Client: I'm starting from a small helical binder, 82 residues long, designed against a spore coat protein from Bacillaceae. These are the two chains.
Target: MILPAVDLGLMAEHLSTHKGMLHKLKGYYSRATNAELKEIIGLQINVMRMHVKVMLQLINPYNQNSPEVTPLHALSDDPFRKKTGEPATAHDHAIALEARASAKNMAGDNFFSALLMKDNHVRNAHIQMALQQASLQEMYSRLIKRMGLGYTPHASINAQIGTYQHFEQLF
Starting binder: SMSLDEMLEVVERLKDKTPKEVSKEDIKLYNELIDSFADYLVDGDGDNGEDFKDDEDSEDGKMSDEILDFIIKQAYKALKNN

A model of the two together, with the target as the first chain:
């Protein structure tokens, strides 16, 4: 398959990033002790293996097939399922915080690249890859909150009502 | 599934070939390289989680960098010849 030059250049960058991140995630998987953390890391590794396979097929000039991004549910039955396990250590906390930041950055990078891509199939594949990293970021965020590392204050009901009324009046 | 050494043998076989010199057998080997490389990045040797040494500078890390560089160059070569 012959690609627009911009699509090829962006995927070359993403392949390099995926290689480095897979190496790091394998290390996190081995060192993490919290069972839910290990499961999220393991899922991210499998998701990124699939992303690398899709990208390698997209840049393969001899490939005549249209590779598809595997849906997240095909890689995990219930990716948001809460798991019971050992209490998280301080080391688990550090891994979870960094892994979440990495998933966020990869989601953003994939989505931004998709908006620059000229081949519709390559663009759609990268949108799906971005959404999968966003889902992983959410899984890490929920775990981090359960670890007691998050604080999420809410707006008052009056602030929400006022915001709604202000913008409703404009349209 | 190819080992790193087998992947590098495919790299050596193909890196200097022009598009007209690429056979059907060469394309099959290249497709096998593509299929094996992603699995290697996850299932490769030496990642047991004990003291993480930086495997980027290891012999296997350098071999995998060379393989990725070759795959990217093959895609650019096809772009330039089209």
């Amino acid at each position: 398959m012959i690609l627009p030059a911009v699509d090829l250049g962006l995927m070359a960058e993403h392949l390099s990033t995926h290689k480095g991140m897979l190496h790091k995630l394998k290390g996190y998987y081995s060192r993490a002790t919290n069972a839910e953390l290990k499961e999220i890391i393991g899922l991210q590794i499998n998701v990124m293996r699939m992303h690398v396979k899709v990208m390698l097929q997209l840049i393969n000039p001899y490939n005549q097939n249209s590779p598809e991004v595997t849906p997240l549910h095909a890689l995990s039955d219930d990716p948001f399922r809460k798991k019971t396990g050992e209490p998280a250590t301080a080391h688990d906390h550090a891994i979870a915080l960094e892994a979440r930041a990495s998933a966020k950055n990869m989601a953003g990078d994939n989505f931004f690249s998709a908006l620059l891509m000229k081949d519709n199939h390559v663009r759609n594949a990268h949108i799906q890859m971005a959404l999968q990293q966003a889902s992983l970021q959410e899984m890490y965020s929920r775990l981090i909150k359960r670890m007691g590392l998050g604080y999420t204050p809410h707006a008052s009901i009056n602030a929400q009502i006022g915001t709604y009324q202000h913008f409703e009046q404009l349209f | 599934s190819m080992s790193l050494d087998e992947m590098l043998e495919v790299v050596e076989r193909l890196k200097d070939k022009t598009p007209k010199e690429v056979s059907k057998e060469d394309i099959k080997l290249y497709n096998e390289l593509i299929d094996s490389f992603a699995d290697y990045l996850v299932d490769g040797d030496g990642d047991n989680g004990e003291d993480f040494k930086d495997d980027e500078d290891s012999e296997d890390g350098k071999m995998s960098d060379e393989i990725l560089d070759f795959i990217i160059k093959q895609a650019y070569k096809a772009l330039k010849n089209n």
How does the starting design sit on the target?

Consultant: Its second and third helices lie across a helical face of the target. On the third, Leu68, Ile71, Ile72, Ala75, Tyr76 and Leu79 cover a mostly nonpolar strip that includes the target's Ala5, Leu8, Ala12, Leu15 and Ile59. On the second, Ile34 and Phe37 rest against the target's Leu56, and Val42 sits among its Leu22, Ile45 and Arg49. Ile27 and Tyr30 cover the target's Tyr62. Around this core the binder places acids opposite bases: Asp39 pairs with the target's Lys53, Asp43 with its Arg49 and Asp65 with its Lys19. Every structure and every verdict we discuss is computed, not measured, so real binding remains unknown.

Client: I'm deciding whether to order the Y30F + L41M + D55R mutant. Is it predicted to bind better or worse than the starting design, which is our running best?

Consultant: Worse; predicted binding drops, and the starting design stays the running best. Phe30 keeps Tyr30's contacts with the target's Asn60 and Tyr62. Met41 stays on the target's Lys19 but gives up Leu22 for Val52, and its backbone now hydrogen-bonds to Lys26. In the loop, Arg55 gains a hydrogen bond to the target's His23. Elsewhere, binder Phe52 leaves Lys26 and Ile71 leaves Ile59. One possible cost is Arg55's positive charge on a lysine-rich side of the target, but the three mutations can't be separated.

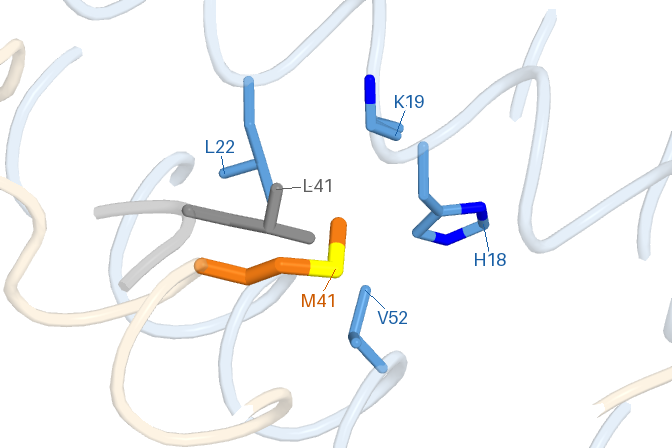
L41M, with the old side chain in gray, the new one in orange and the target's His18, Lys19, Leu22 and Val52 in blue. The close-ups each come from a single predicted structure, whose polar contacts are dashed; the text goes by what most predictions agree on, which may be fewer bonds.

Client: If we introduced V42Y + S64Y + A78I, should we expect the binder to improve?

Consultant: No, the predictions point to a decline, so the running best is unchanged. Val42 touches the target's Leu22, Ile45 and Arg49; Tyr42 keeps only Arg49. Ser64 hydrogen-bonds to the target's Lys19, whereas Tyr64 merely lies against it. Ile78 holds Ala78's contact with the target's Pro61 and adds Ile2. A likely reason is that tyrosine is too bulky for the place valine fills at 42, though the mutant doesn't isolate that.

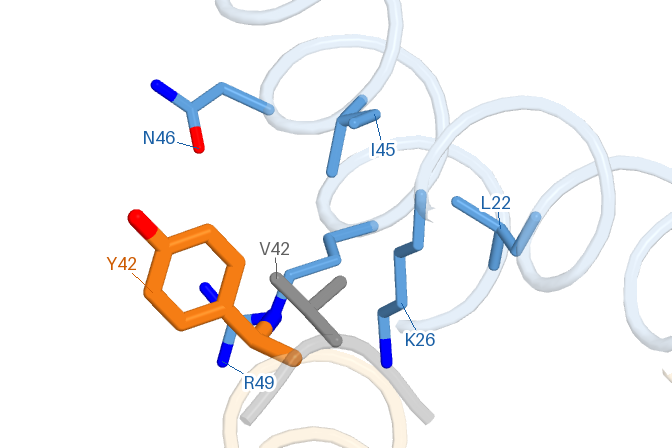
V42Y beside the target's Leu22, Lys26, Ile45, Asn46 and Arg49.

Client: Can P19L + G49Y + K53F be regarded as beneficial for engagement of the target?

Consultant: Yes, it is predicted to be beneficial, and all three mutations carry forward into a new running best. Pro19, in a loop, has no steady contact with the target, while Leu19 reaches its Tyr62. Tyr49 finds no lasting partner in this model, and Phe53 only grazes the target's Gly27. Asp39 on the second helix now pairs with the target's Arg49. Replacing Lys53 also removes a positive charge near the target's His23, which may help, but no single mutation can claim the gain.

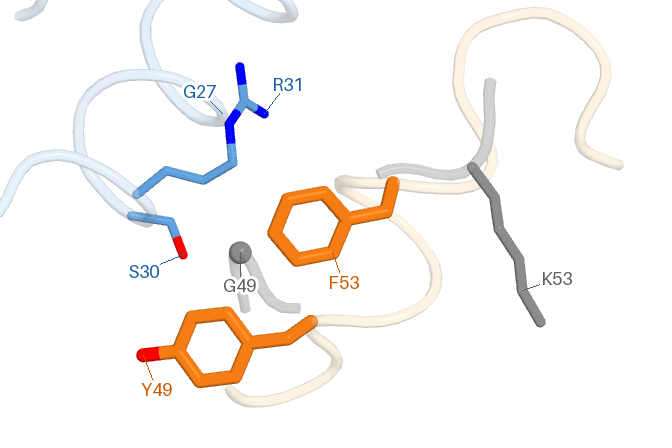
G49Y and K53F, with the old binder laid onto the new pose, near the target's Gly27, Ser30 and Arg31.

Client: Determine whether the D35R mutant is expected to retain, exceed or fall short of the binding of the running best.

Consultant: It is expected to fall short, so the mutation is dropped. Asp35, on the second helix, hydrogen-bonds to the target's Gln57. Arg35 loses that bond and ends up loosely near the target's Lys53, where like charges probably repel. Binder Leu19 also comes away from the target's Tyr62. Since this is a single mutation, the predicted loss belongs to the swap itself.

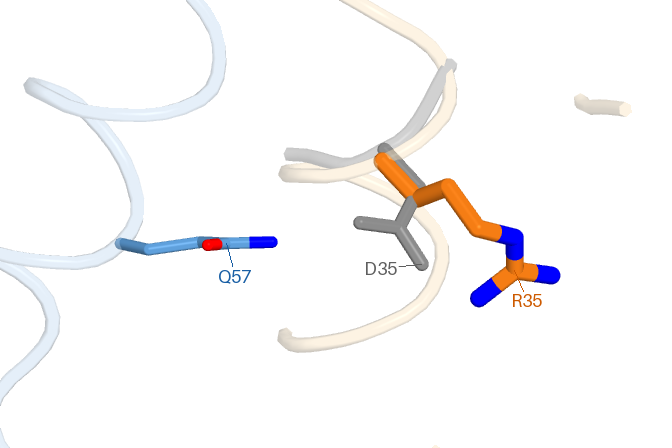
D35R beside the target's Gln57.

Client: I'm deciding whether to order the D43F mutant. Should it bind the target better or worse than the running best?

Consultant: Better; binding is predicted to improve, and Phe43 joins the running best. Asp43, near the end of the second helix, forms a salt bridge with the target's Arg49. Phe43 gives that up and lies against the same arginine instead. An aromatic ring can pack well against arginine, which plausibly repays the lost charge pair, especially as Asp39 already offers Arg49 an acid.

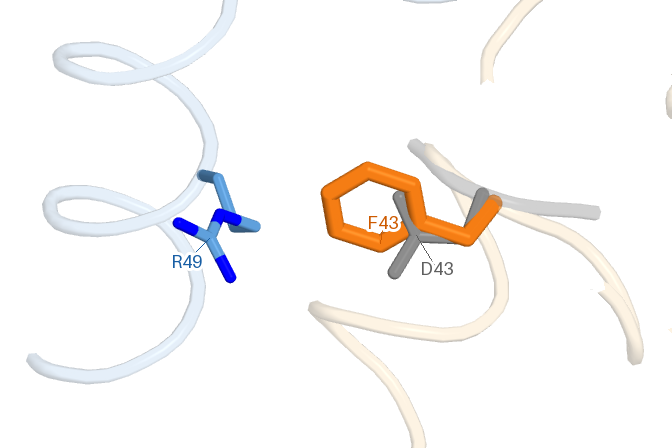
D43F against the target's Arg49.

Client: If we introduced N31D + D54E + A75G, should we expect improvement?

Consultant: No, expect a decline; the running best stands. Asp31 still hydrogen-bonds to the target's Asn60. Asp54, in the loop, touches the target's His23 and hydrogen-bonds to it through its backbone; Glu54 hardly reaches it. On the third helix, Ala75 sits on the target's Leu8 and Ile59, and Gly75 keeps only a faint touch there. Ile34 gains Gln57 and Asn60 and Asp35 pairs with Lys53, but Phe37 loses Leu56. Glycine's missing methyl group may weaken the nonpolar contact, though the mutations come as a set.

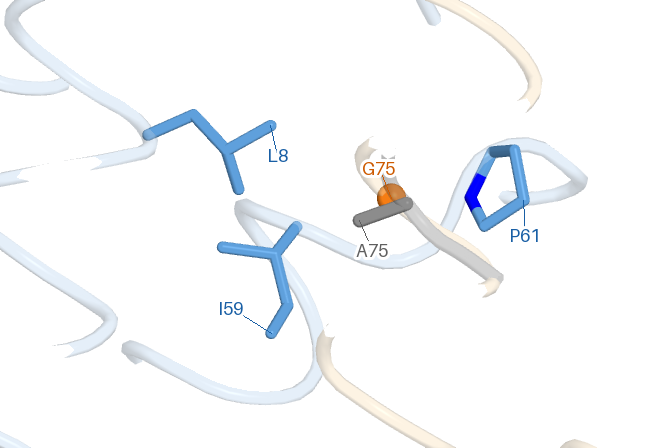
A75G near the target's Leu8, Ile59 and Pro61.

Client: Can I34F + Y49W + L79T be regarded as beneficial for engagement of the target?

Consultant: No, it is predicted to be strongly detrimental, and none of it is kept. Phe34 holds the target's Leu56 and adds Ile59 and Asn60. Trp49 keeps Tyr49's present contacts, the target's Tyr29 and Ile45, and adds Gly42. Nearby, binder Tyr30 gains Pro61 and Glu50 gains Tyr29. The clear loss is at 79, on the third helix: Leu79 lies on the target's Ala5 and Leu8, while Thr79 only brushes Leu3 and Leu8. A smaller, more polar side chain suits that greasy patch poorly, so L79T is the likeliest culprit, but not a proven one.

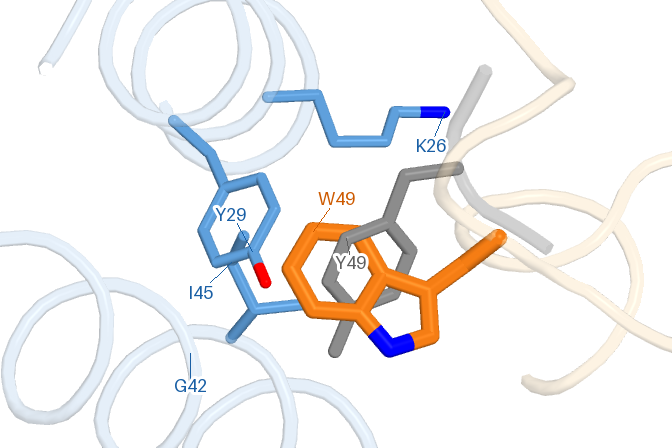
Y49W beside the target's Lys26, Tyr29, Gly42 and Ile45.

Client: Determine whether the V42I + F52I + N82A mutant should retain, exceed or fall short of the binding of the running best.

Consultant: It should fall far short, by prediction, so the running best is unchanged. Ile42 keeps its backbone hydrogen bond to the target's Lys26 and its contact with Arg49, but loses Leu22 and Ile45. Ile52 stays on the target's Lys26, and Ala82 stays on its Ile2. Ala38 loses the target's Val52 and Leu41 loses its Leu22. Even one extra carbon at 42 may be too much here, although the three changes are not separated.

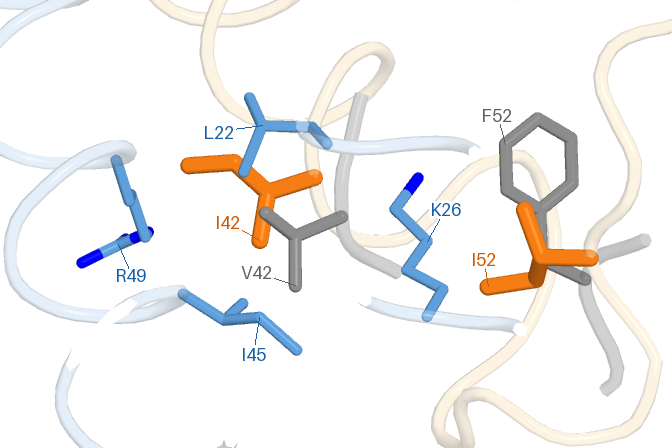
V42I and F52I around the target's Leu22, Lys26, Ile45 and Arg49.

Client: I'm deciding whether to order the A38V + D54E + Y76E mutant. Better or worse than the running best?

Consultant: Worse; predicted binding drops and nothing carries forward. Val38 keeps the target's Lys53 but loses Val52. Glu54 keeps the backbone hydrogen bond to His23 without the side-chain contact. On the third helix, Tyr76 covers the target's Leu8, which Glu76 scarcely meets. Phe37 also loses Leu56, Asp39 loses Lys53 and Val42 loses Leu22. A charged side chain facing leucine is a plausible part of the problem, but the blame can't be assigned.

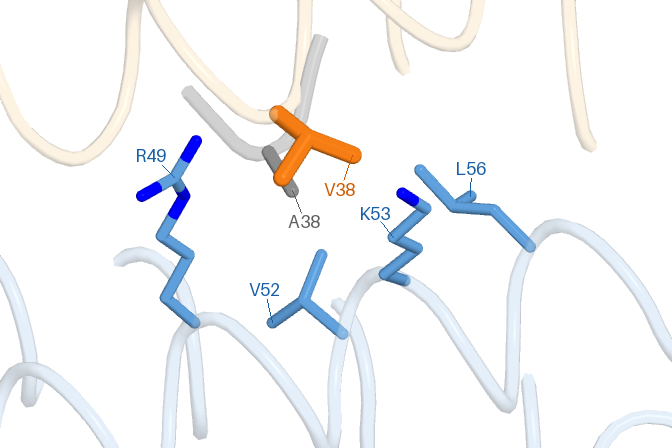
A38V near the target's Arg49, Val52, Lys53 and Leu56.

Client: If we introduced D54E by itself, should we expect the binder to improve?

Consultant: No, expect no meaningful change; the running best keeps Asp54. As in the previous mutant, Glu54 retains the backbone hydrogen bond to the target's His23 and loses the side-chain contact. The two residues carry the same charge, and the bond that survives comes from the backbone, which may be why the swap matters so little.

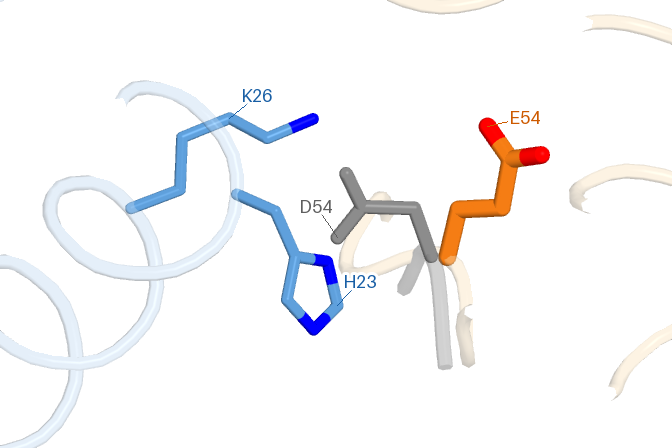
D54E beside the target's His23 and Lys26.

Client: Can I27M be regarded as beneficial for engagement of the target?

Consultant: No, it is predicted to be detrimental, so Ile27 stays. Ile27 sits at the start of the second helix against the target's Tyr62, and Met27 touches the same tyrosine. Both side chains are nonpolar, and the contacts don't explain the decline.

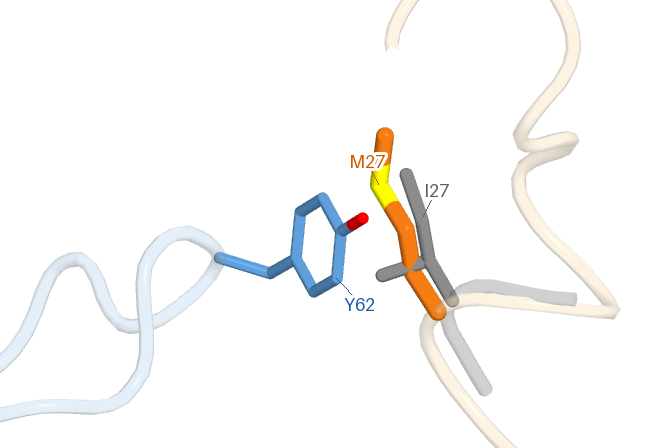
I27M against the target's Tyr62.

Client: Determine whether the F43K mutant is expected to retain, exceed or fall short of the binding of the running best.

Consultant: It is expected to fall short, and Phe43 remains. Phe43 lies against the target's Arg49; Lys43 puts a second positive charge close to it, and repulsion is the likely cost. Binder Tyr49 gains contact with the target's Lys26, but that doesn't rescue the prediction.

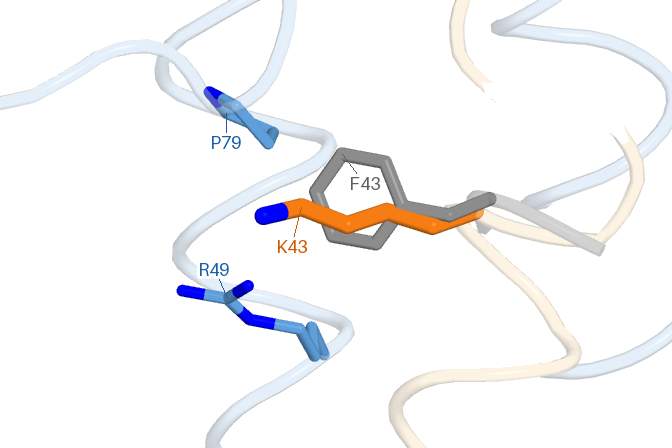
F43K near the target's Arg49 and Pro79.

Client: I'm deciding whether to order the L68M mutant. Does it look better or worse than the running best?

Consultant: Neither; predicted binding is about the same, and Leu68 is retained. Leu68, on the third helix, rests on the target's Leu15. Met68 does too, and also touches its Lys19. Both side chains are nonpolar and similar in size, which probably makes them interchangeable here.

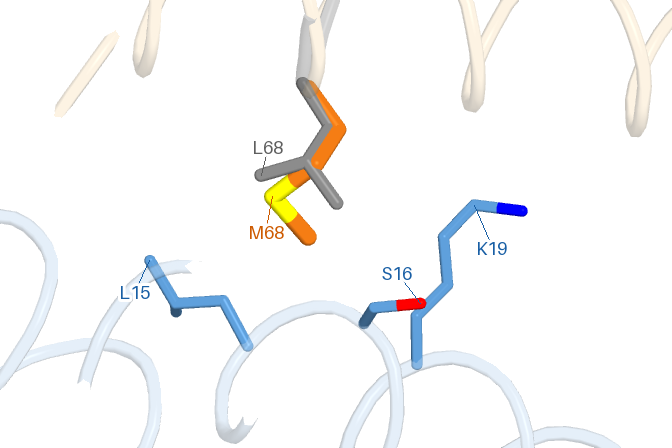
L68M beside the target's Leu15, Ser16 and Lys19.

Client: If we introduced Y30M + F37E + A75E, should we expect improvement?

Consultant: No, expect a large decline; the running best is unchanged. Met30 keeps the target's Tyr62 but loses Asn60. Phe37 covers the target's Leu56, while Glu37 has no steady contact. Glu75 actually gains: its side chain hydrogen-bonds to the backbone of the target's Leu3, and it touches Leu3, Leu8, Ile59 and Pro61. Ile34 and Gln74 pick up contacts too, but Ala38 loses Val52, Leu41 loses Leu22 and Ser64 loses its hydrogen bond to Lys19. Placing acids where the interface is nonpolar is a probable cause, with no way to divide the blame.

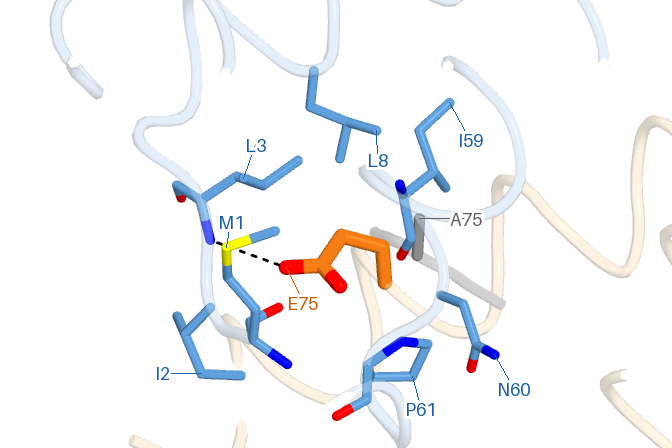
A75E among the target's Met1, Ile2, Leu3, Leu8, Ile59, Asn60 and Pro61.

Client: Can Y49I be regarded as beneficial for engagement of the target?

Consultant: No, it is predicted to be inconsequential, so Tyr49 stays. Ile49 keeps both of the loop tyrosine's contacts, the target's Tyr29 and Ile45, and neighboring Glu50 now touches Tyr29 as well. Nonpolar bulk seems to be enough here, without an aromatic ring.

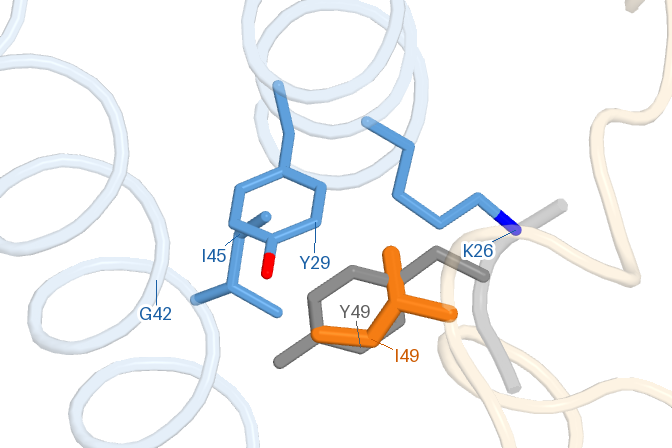
Y49I beside the target's Lys26, Tyr29, Gly42 and Ile45.

Client: Determine whether the G61D mutant should retain, exceed or fall short of the binding of the running best.

Consultant: It should retain it, by prediction, with no meaningful change, and Gly61 is kept. Gly61, at the start of the third helix, hardly meets the target's Lys19, whereas Asp61 forms a salt bridge with it. Phe52 also gains the target's Tyr29 and Ile45. Lys19 already pairs with binder Asp65, so a second acid may add little.

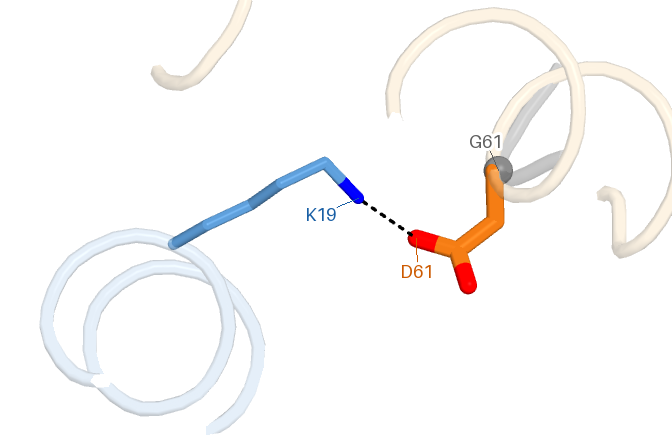
G61D beside the target's Lys19.

Client: Which design comes out on top overall, and what does this target want from a binder?

Consultant: The best is the starting design plus P19L + G49Y + K53F and then D43F, and it is predicted to bind far better than the start.
Best design: SMSLDEMLEVVERLKDKTLKEVSKEDIKLYNELIDSFADYLVFGDGDNYEDFFDDEDSEDGKMSDEILDFIIKQAYKALKNN

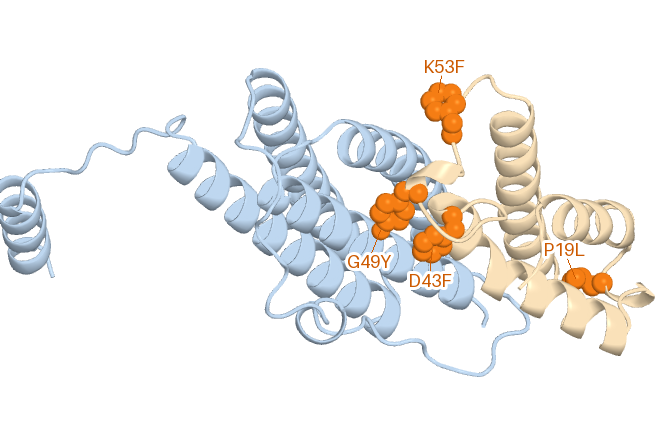
The whole final complex, with the target in pale blue, the binder in pale orange and the side chains that differ from the start as orange spheres.

Consultant: The predictions favor a nonpolar core on two helices. On the third, Leu68, Ile71, Ile72, Ala75, Tyr76 and Leu79 cover the target's nonpolar strip. Position 68 accepts methionine, but glycine or glutamate at 75, glutamate at 76 and threonine at 79 all appear in mutants that decline. On the second, Ile34 and Phe37 cover the target's Leu56, and Ile27 is favored over methionine for reasons the contacts don't show. Val42 looks like a close fit, since tyrosine and isoleucine both lose the target's Leu22 and Ile45, though always alongside other mutations.

Charge is the other theme. The target offers Lys19, Arg49 and Lys53, and the binder meets them with Asp65 and Asp39. Asp35 is worth keeping for the target's Gln57, and arginine there is predicted to hurt. Opposite the target's Arg49, position 43 favors phenylalanine over both aspartate and lysine, the clearest single lesson here. The loop is more forgiving: 49 takes tyrosine or isoleucine, and 54 takes aspartate or glutamate. What to avoid, on these predictions, is positive charge facing the target's lysines and arginine, and, with less certainty, polar or charged side chains in the nonpolar core.